Engineer: A glutamate on a loop of the target, a LytTr DNA-binding domain protein from Fructobacillus, faces a cluster of basic side chains on our nanobody.

The target sequence is: MKSHFHANHNLGPDEIEVTVSAADQGPVVNQLLDYLDAFQTSQPTVLTVKTADEIRLIKIDDIIYVTILEDILSIVTKTTVIEVRERLAHFQARTNPQKFVQISRHALINLDHLTSLSNSFSGNMTAHLLGNHQVTVSRRYVKNLTQRFGL

The starting nanobody is: QVQLVESGGGSAQPGGSLRLSCAVSGSISFNAKVGWFRQAPGKQRELVARILGPSGSTNYADSVKGRFTISRDNGWNTVYLQSNSLKPEDSAVYYCNVKAIDEEGDEEYDYWGQGTQVTVSS

This is the structural model for those sequences.
Amino acid sequence: MKSHFHANHNLGPDEIEVTVSAADQGPVVNQLLDYLDAFQTSQPTVLTVKTADEIRLIKIDDIIYVTILEDILSIVTKTTVIEVRERLAHFQARTNPQKFVQISRHALINLDHLTSLSNSFSGNMTAHLLGNHQVTVSRRYVKNLTQRFGL
Amino acid sequence: QVQLVESGGGSAQPGGSLRLSCAVSGSISFNAKVGWFRQAPGKQRELVARILGPSGSTNYADSVKGRFTISRDNGWNTVYLQSNSLKPEDSAVYYCNVKAIDEEGDEEYDYWGQGTQVTVSS
């Protein structure tokens, strides 16, 4: 079995297209396709974060948004806010890239909790999130968000 | 733009109390950090107390822990420092600080008040 990488600039930054080429679709090809489906669904459901006092377990589905200021990451969940020393990019790499979208240099939102978008000044947008949270979407990042919806 | 005006400074006796207020005008993000710093003559400006972001979690300098309490009102337009059990070493100019992110969500900015004097007699 041979594999190789080709860049496709028509794909979003988190999209992967896998093409399986064989003489026909036999049992081995079906096993490979089943494996690829399991790979996509094997994303973490729980994160661990180390706070000053403890190691916390956070369900990823409970996270509404994340913001960083002065190297302190604030993880806003449905019930509480957890603060840790972690870089935004490091946190994003540990999450499901289909769920978490960067909407400014300092914030990520969980798309599962996005309820609406409204226009704001200077090409910015406001993301309205579960629990009446509002986060500013920087104009430079609006495409990151709208591309996820095919807009 | 954020503008800050401190009040409530003045003179106190050792063991006394003062309540400092910081009127915050303009728009600040929910994730902004707000706090109080102080500077005594000949010393560097130091953190006194801070609200660290959306959680409302607080951070205090060891020298004031248990004596000072930072709080913020429901409108997020006034920040308070309740300063109890005052000591002569608490004498300083107290500054309100807001660290916030600009409209683009790209740049962090510090906003500072003009300062208010606290003097605790020895």

How is each swap judged?

Analyst: All structures and changes in binding here are computed predictions, with no laboratory measurement behind them. Each candidate is built on the best design so far, the reference, and compared with it. Numbering is sequential along each chain and follows no antibody scheme, which makes that target glutamate Glu70.

Engineer: What does E108D do in the binder's CDR3?

Analyst: It is predicted to be deleterious. Binder Glu108 lies against target Leu69 and His106, hydrogen bonding to His106 and the backbone of Glu70. Aspartate keeps the charge but is one methylene shorter, so it may not reach those partners. The candidate cannot be placed reliably, so its contacts are unknown.

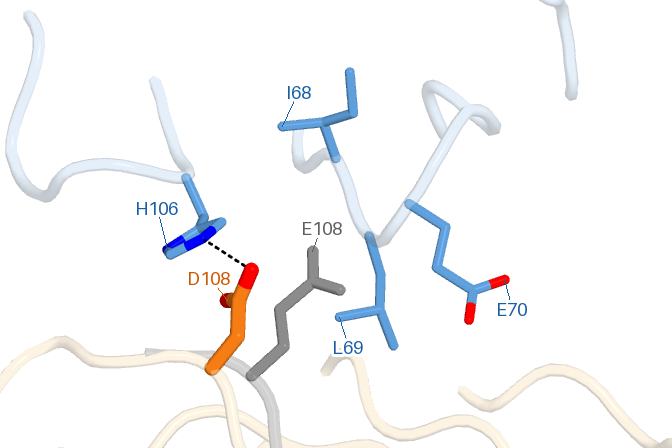
E108D is shown with the old side chain in gray, the new one in orange, and target Ile68, Leu69, Glu70 and His106 in blue. Each close-up shows one of several predicted models, with close polar atoms joined by dashes; the description keeps to bonds found in a majority of the models.

Engineer: What about N31D in CDR1 together with D106I in CDR3?

Analyst: The pair is predicted to be deleterious. In the reference, binder Asn31 hydrogen bonds to target Thr67, while binder Asp106 rests on target Arg105 and forms a salt bridge with Arg140. Isoleucine cannot pair with arginine, and aspartate lacks the hydrogen bond donor of an amide. Either could matter, but there is no dependable model of the complex and the effects cannot be separated.

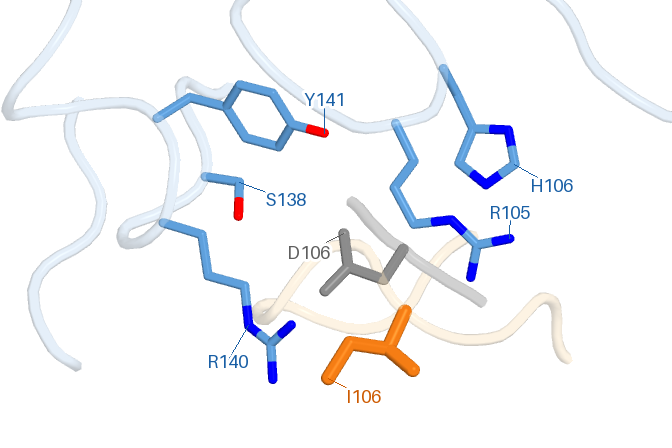
D106I is shown near target Arg105, His106, Ser138 and Arg140.

Engineer: How does F30Y in CDR1 fare?

Analyst: It is predicted to be beneficial, and this candidate becomes the reference. Binder Phe30 only grazes target Tyr65, whereas Tyr30 settles against Tyr65, Thr67 and Val135 on the target's strands. The added hydroxyl may make the ring a better match for a surface that mixes polar and nonpolar groups, although no new hydrogen bond appears.

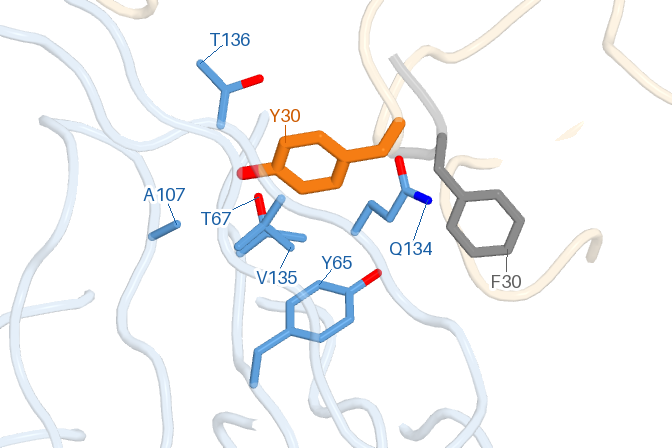
F30Y is shown with target Tyr65, Thr67, Val135 and their neighbors.

Engineer: And L52Y in CDR2?

Analyst: That swap is predicted to be strongly deleterious. Binder Leu52 sits against Glu83 on a target strand. A longer, rigid aromatic side chain may not fit where the leucine does, though the candidate's placement is too uncertain to show a clash.

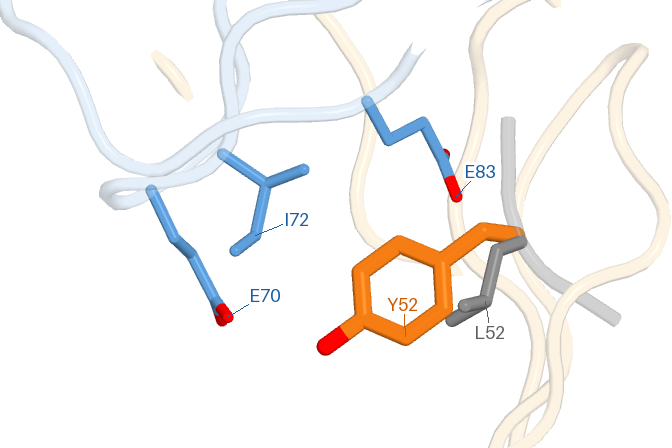
L52Y is shown beside target Glu70, Ile72 and Glu83.

Engineer: What happens with D106Y in CDR3?

Analyst: The predicted effect is deleterious. In the current reference, binder Asp106 hydrogen bonds to target Ser138 and pairs with Arg140, while its backbone bonds to Arg105. Tyrosine keeps the backbone bond and leans on both target arginines, but loses the side chain's polar links. The added packing seems a poor substitute for a carboxylate in this basic patch.

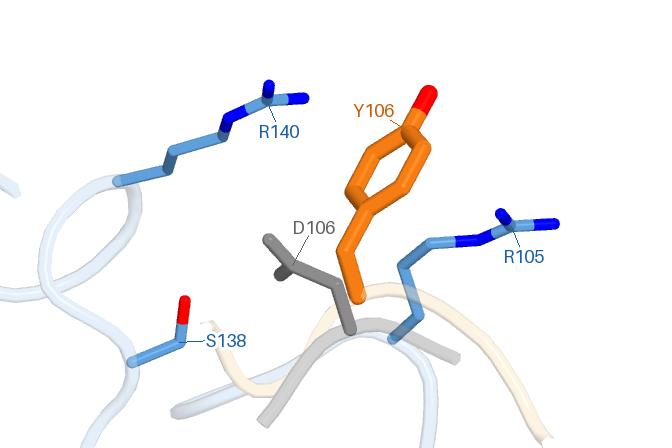
D106Y is shown among target Arg105, Ser138 and Arg140.

Engineer: What about E107H, one position along?

Analyst: It too is predicted to be deleterious. Binder Glu107 forms a salt bridge with target Arg105, whereas histidine merely brushes target His106. The likely cost is the loss of a negative charge facing that arginine.

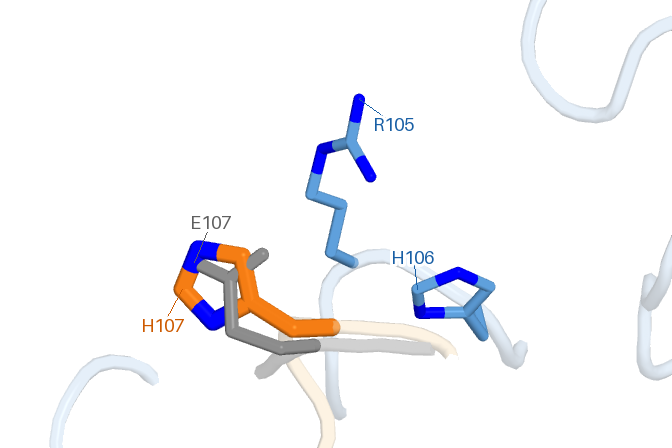
E107H is shown next to target Arg105 and His106.

Engineer: Suppose L52E in CDR2 is combined with E108D in CDR3.

Analyst: This candidate is predicted to be deleterious. Binder Leu52 touches target Glu83, so a glutamate there could bring like charges together. Shortening binder Glu108 could disturb its hydrogen bond to target His106, and that swap is already unfavorable alone in the starting design. No trustworthy binding geometry emerges, and the share due to L52E is unknown.

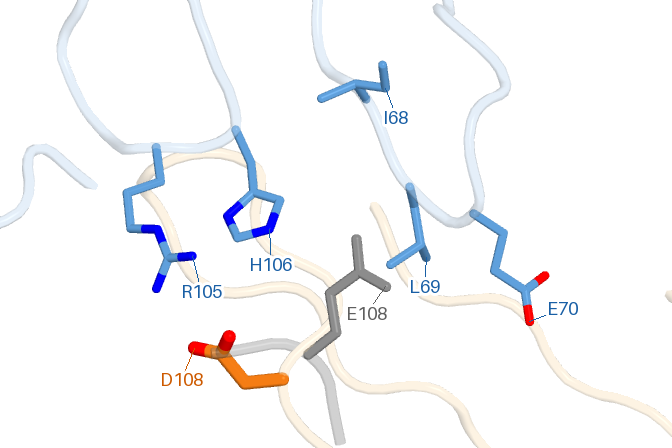
E108D is overlaid on the earlier design's pose, near target Leu69, Glu70, Arg105 and His106.

Engineer: How about N31I in CDR1 with E108N in CDR3?

Analyst: Together they are predicted to be strongly deleterious. An isoleucine side chain cannot make the hydrogen bond from binder Asn31 to target Thr67. Asparagine has neither the charge nor the reach that binder Glu108 brings to target Leu69 and His106. Weakening both loops could explain the result, but the model finds no clear placement to confirm it.

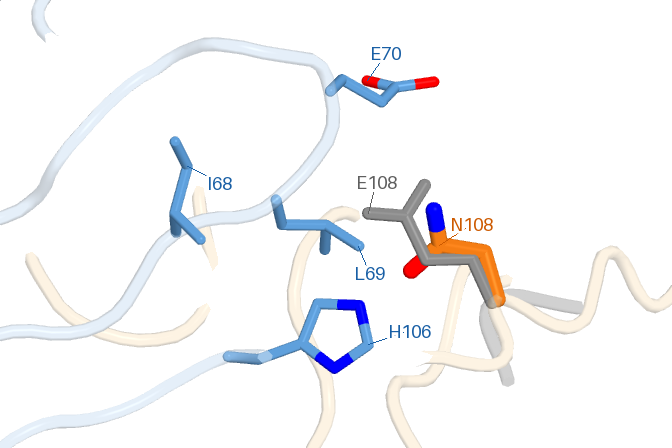
E108N is overlaid on the earlier design's pose, with target Ile68, Leu69, Glu70 and His106.

Engineer: What do K33R in CDR1 and K99R in CDR3 do together?

Analyst: They are predicted to be beneficial, and both join Tyr30 in the reference. Each binder lysine forms a salt bridge with target Glu70, and each arginine preserves it. Arg33 also keeps the hydrogen bond to the backbone of target Leu69 and adds packing against Glu70. Position 99 gives up its contact with Leu69, and binder Glu104 loses a backbone hydrogen bond to target Ser138. The broad guanidinium groups may enclose the target carboxylate better, but neither swap can be credited separately.

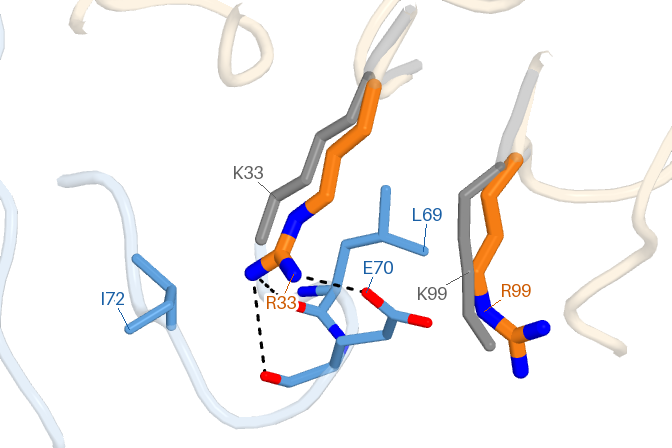
K33R and K99R are shown with target Leu69, Glu70 and Ile72.

Engineer: What is the outcome for I101W with E108K, both in CDR3?

Analyst: The prediction is strongly deleterious. Binder Trp101 keeps the isoleucine's contact with target His106, adds Leu69 and hydrogen bonds to the backbone of Ile68. Binder Lys108 gains a salt bridge with target Glu70 but loses the glutamate's hydrogen bonds to His106 and the Glu70 backbone.

The nanobody also shifts. Its Arg33 finds new hydrogen bonds to target Ser74 and the Ile72 backbone, while its Asn31 leaves Thr67 and Leu69. The new contacts apparently do not repay the loss of the original arrangement.

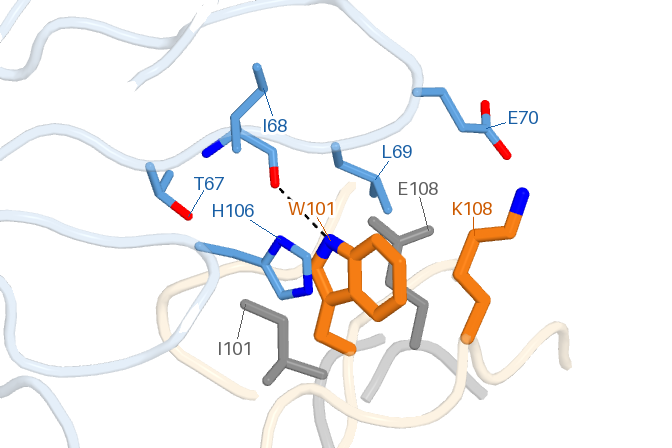
I101W and E108K are shown with target Thr67, Ile68, Leu69, Glu70 and His106.

Engineer: And N31I in CDR1 paired with G105S in CDR3?

Analyst: That combination is predicted to be strongly deleterious. N31I again removes the amide that bonds to target Thr67. Binder Gly105 skims target Ser104, Arg105, His106, Thr136 and Ser138, where even a small side chain might crowd the surface or restrict the loop's shape. With no reliable structure for the candidate, both explanations remain conjecture.

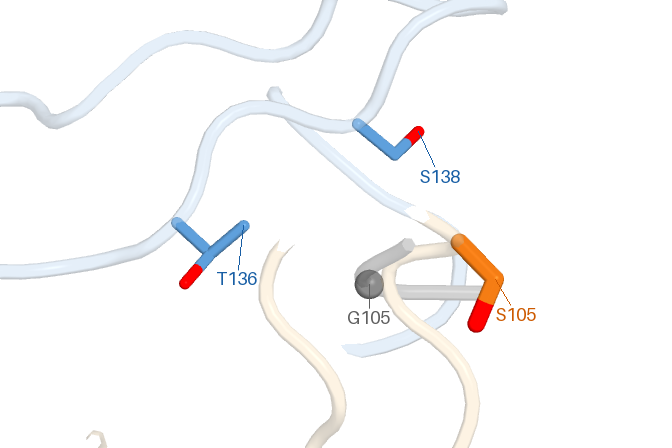
G105S is overlaid on the earlier design's pose, beside target Thr136 and Ser138.

Engineer: What does P54V do in CDR2?

Analyst: It is predicted to be beneficial and is carried into the reference. Binder Pro54 touches target Ser74, and valine reaches both Ser74 and Val81. Elsewhere, binder Asn31 gains a hydrogen bond to the backbone of target Ile68, and the backbone of binder Gly105 gains one to Ser104, although binder Arg33 stops resting against Glu70. A branched nonpolar side chain plausibly suits Val81, and removing the proline ring may help the loops settle.

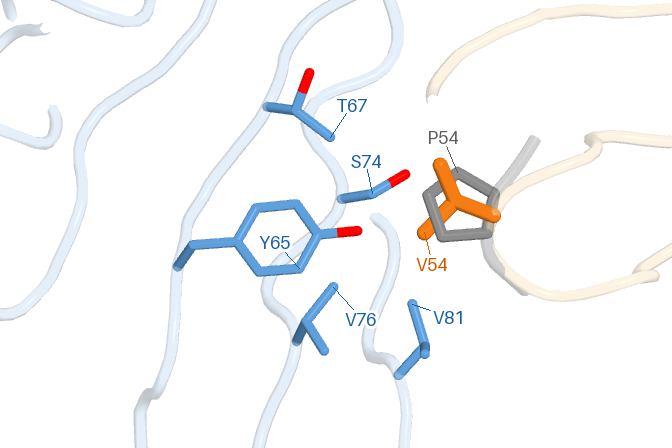
P54V is shown with target Ser74, Val76, Val81 and nearby residues.

Engineer: How does R99N in CDR3 compare?

Analyst: It is predicted to be strongly deleterious. Binder Asn99 touches target Leu69 and Glu70, but the arginine's salt bridge to Glu70 is gone, and binder Asp110 now lies close to that like charge. The hydrogen bonds gained with Val54 also disappear. The positive charge at 99 probably both holds Glu70 and offsets the binder's own nearby acid.

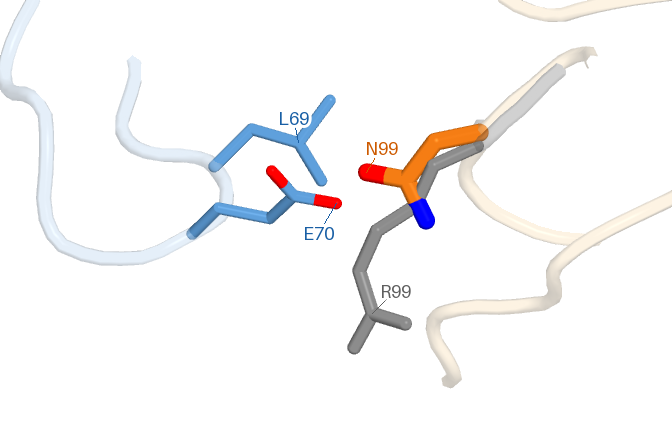
R99N is shown beside target Leu69 and Glu70.

Engineer: What about E108K by itself?

Analyst: Alone, it is predicted to be strongly deleterious. Binder Lys108 still touches target Leu69, but loses the contact with His106 and the hydrogen bonds to His106 and the Glu70 backbone. Lysine is long but cannot accept hydrogen bonds. Taken with the aspartate result, this suggests that the position needs both an acceptor and the length to deliver it.

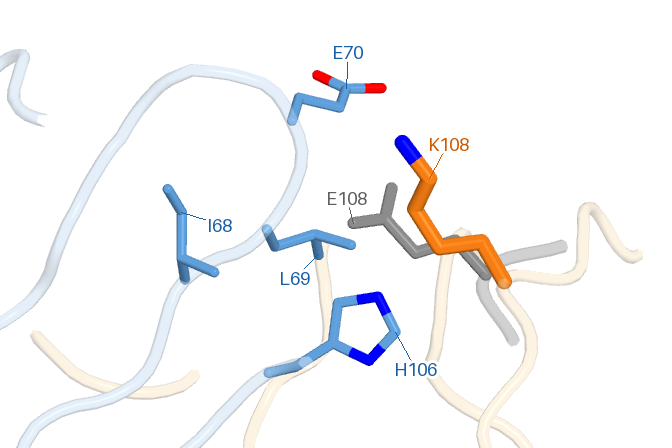
E108K is shown with target Ile68, Leu69, Glu70 and His106.

Engineer: What follows from R99Q and E107D together in CDR3?

Analyst: They are predicted to be deleterious. Binder Asp107 keeps the salt bridge with target Arg105, while Gln99 replaces the salt bridge to target Glu70 with a hydrogen bond. Binder Arg33 gains contacts with target Leu69 and Asp71, and binder Leu52 parts from Glu83. The missing charge at 99 is a plausible cause, consistent with R99N, but the shorter acid at 107 may contribute.

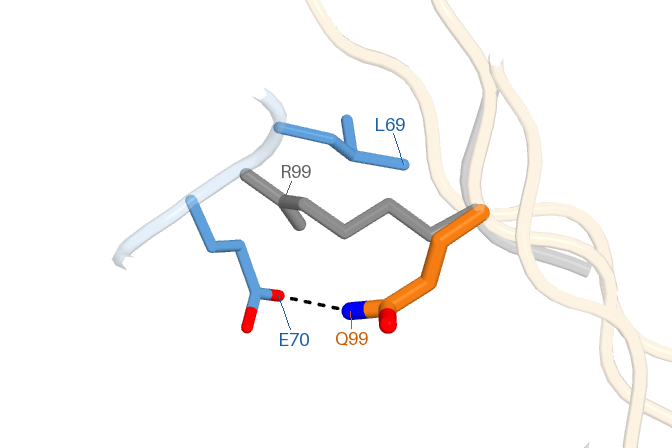
R99Q is shown next to target Leu69 and Glu70.

Engineer: And A32F in CDR1?

Analyst: It is predicted to be strongly beneficial, making this candidate the reference. Both alanine and phenylalanine make only glancing contact with target Leu69, so the contacts do not explain the gain. The ring might support the binder's own loops, but that is speculation.

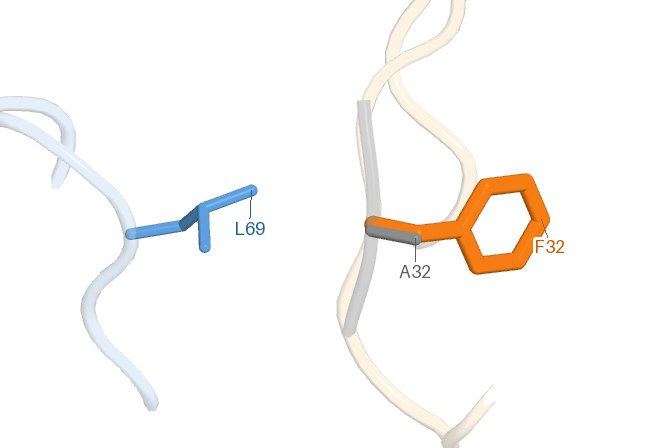
A32F is shown near target Leu69.

Engineer: Which design is best overall?

Analyst: The one carrying F30Y, A32F, K33R, P54V and K99R. Together these swaps are predicted to be strongly beneficial relative to the start, and the interface is modelled with confidence.

Its sequence is: QVQLVESGGGSAQPGGSLRLSCAVSGSISYNFRVGWFRQAPGKQRELVARILGVSGSTNYADSVKGRFTISRDNGWNTVYLQSNSLKPEDSAVYYCNVRAIDEEGDEEYDYWGQGTQVTVSS

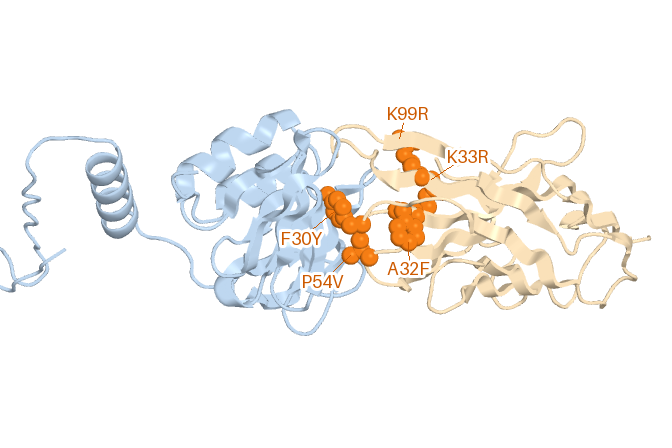
The whole final complex is shown with the target in pale blue, the binder in pale orange, and side chains that differ from the start as orange spheres.

Engineer: So what does this target want from a binder?

Analyst: The predictions favor positive charge around target Glu70, best supplied here by arginines at binder positions 33 and 99 together. They also favor an acidic stretch in CDR3, with Asp106 bonding to target Ser138, Glu107 pairing with Arg105, and Glu108 reaching His106 and the Glu70 backbone.

Along the target's strands, they favor binder Tyr30 against Tyr65, Thr67 and Val135, a compact valine at 54 against Ser74 and Val81, and leucine at 52 beside Ile72 and Glu83. Phenylalanine is preferred to alanine at 32, for reasons the contacts leave open. Binder Asn31, Ile101 and Gly105 seem worth keeping, though their replacements appear only alongside other swaps.

The predictions disfavor neutralizing position 99, removing the acids at 106 or 107, shortening Glu108 or reversing its charge, and putting a bulky tyrosine at 52. Extra packing is not expected to make up for losing a well-placed charged partner.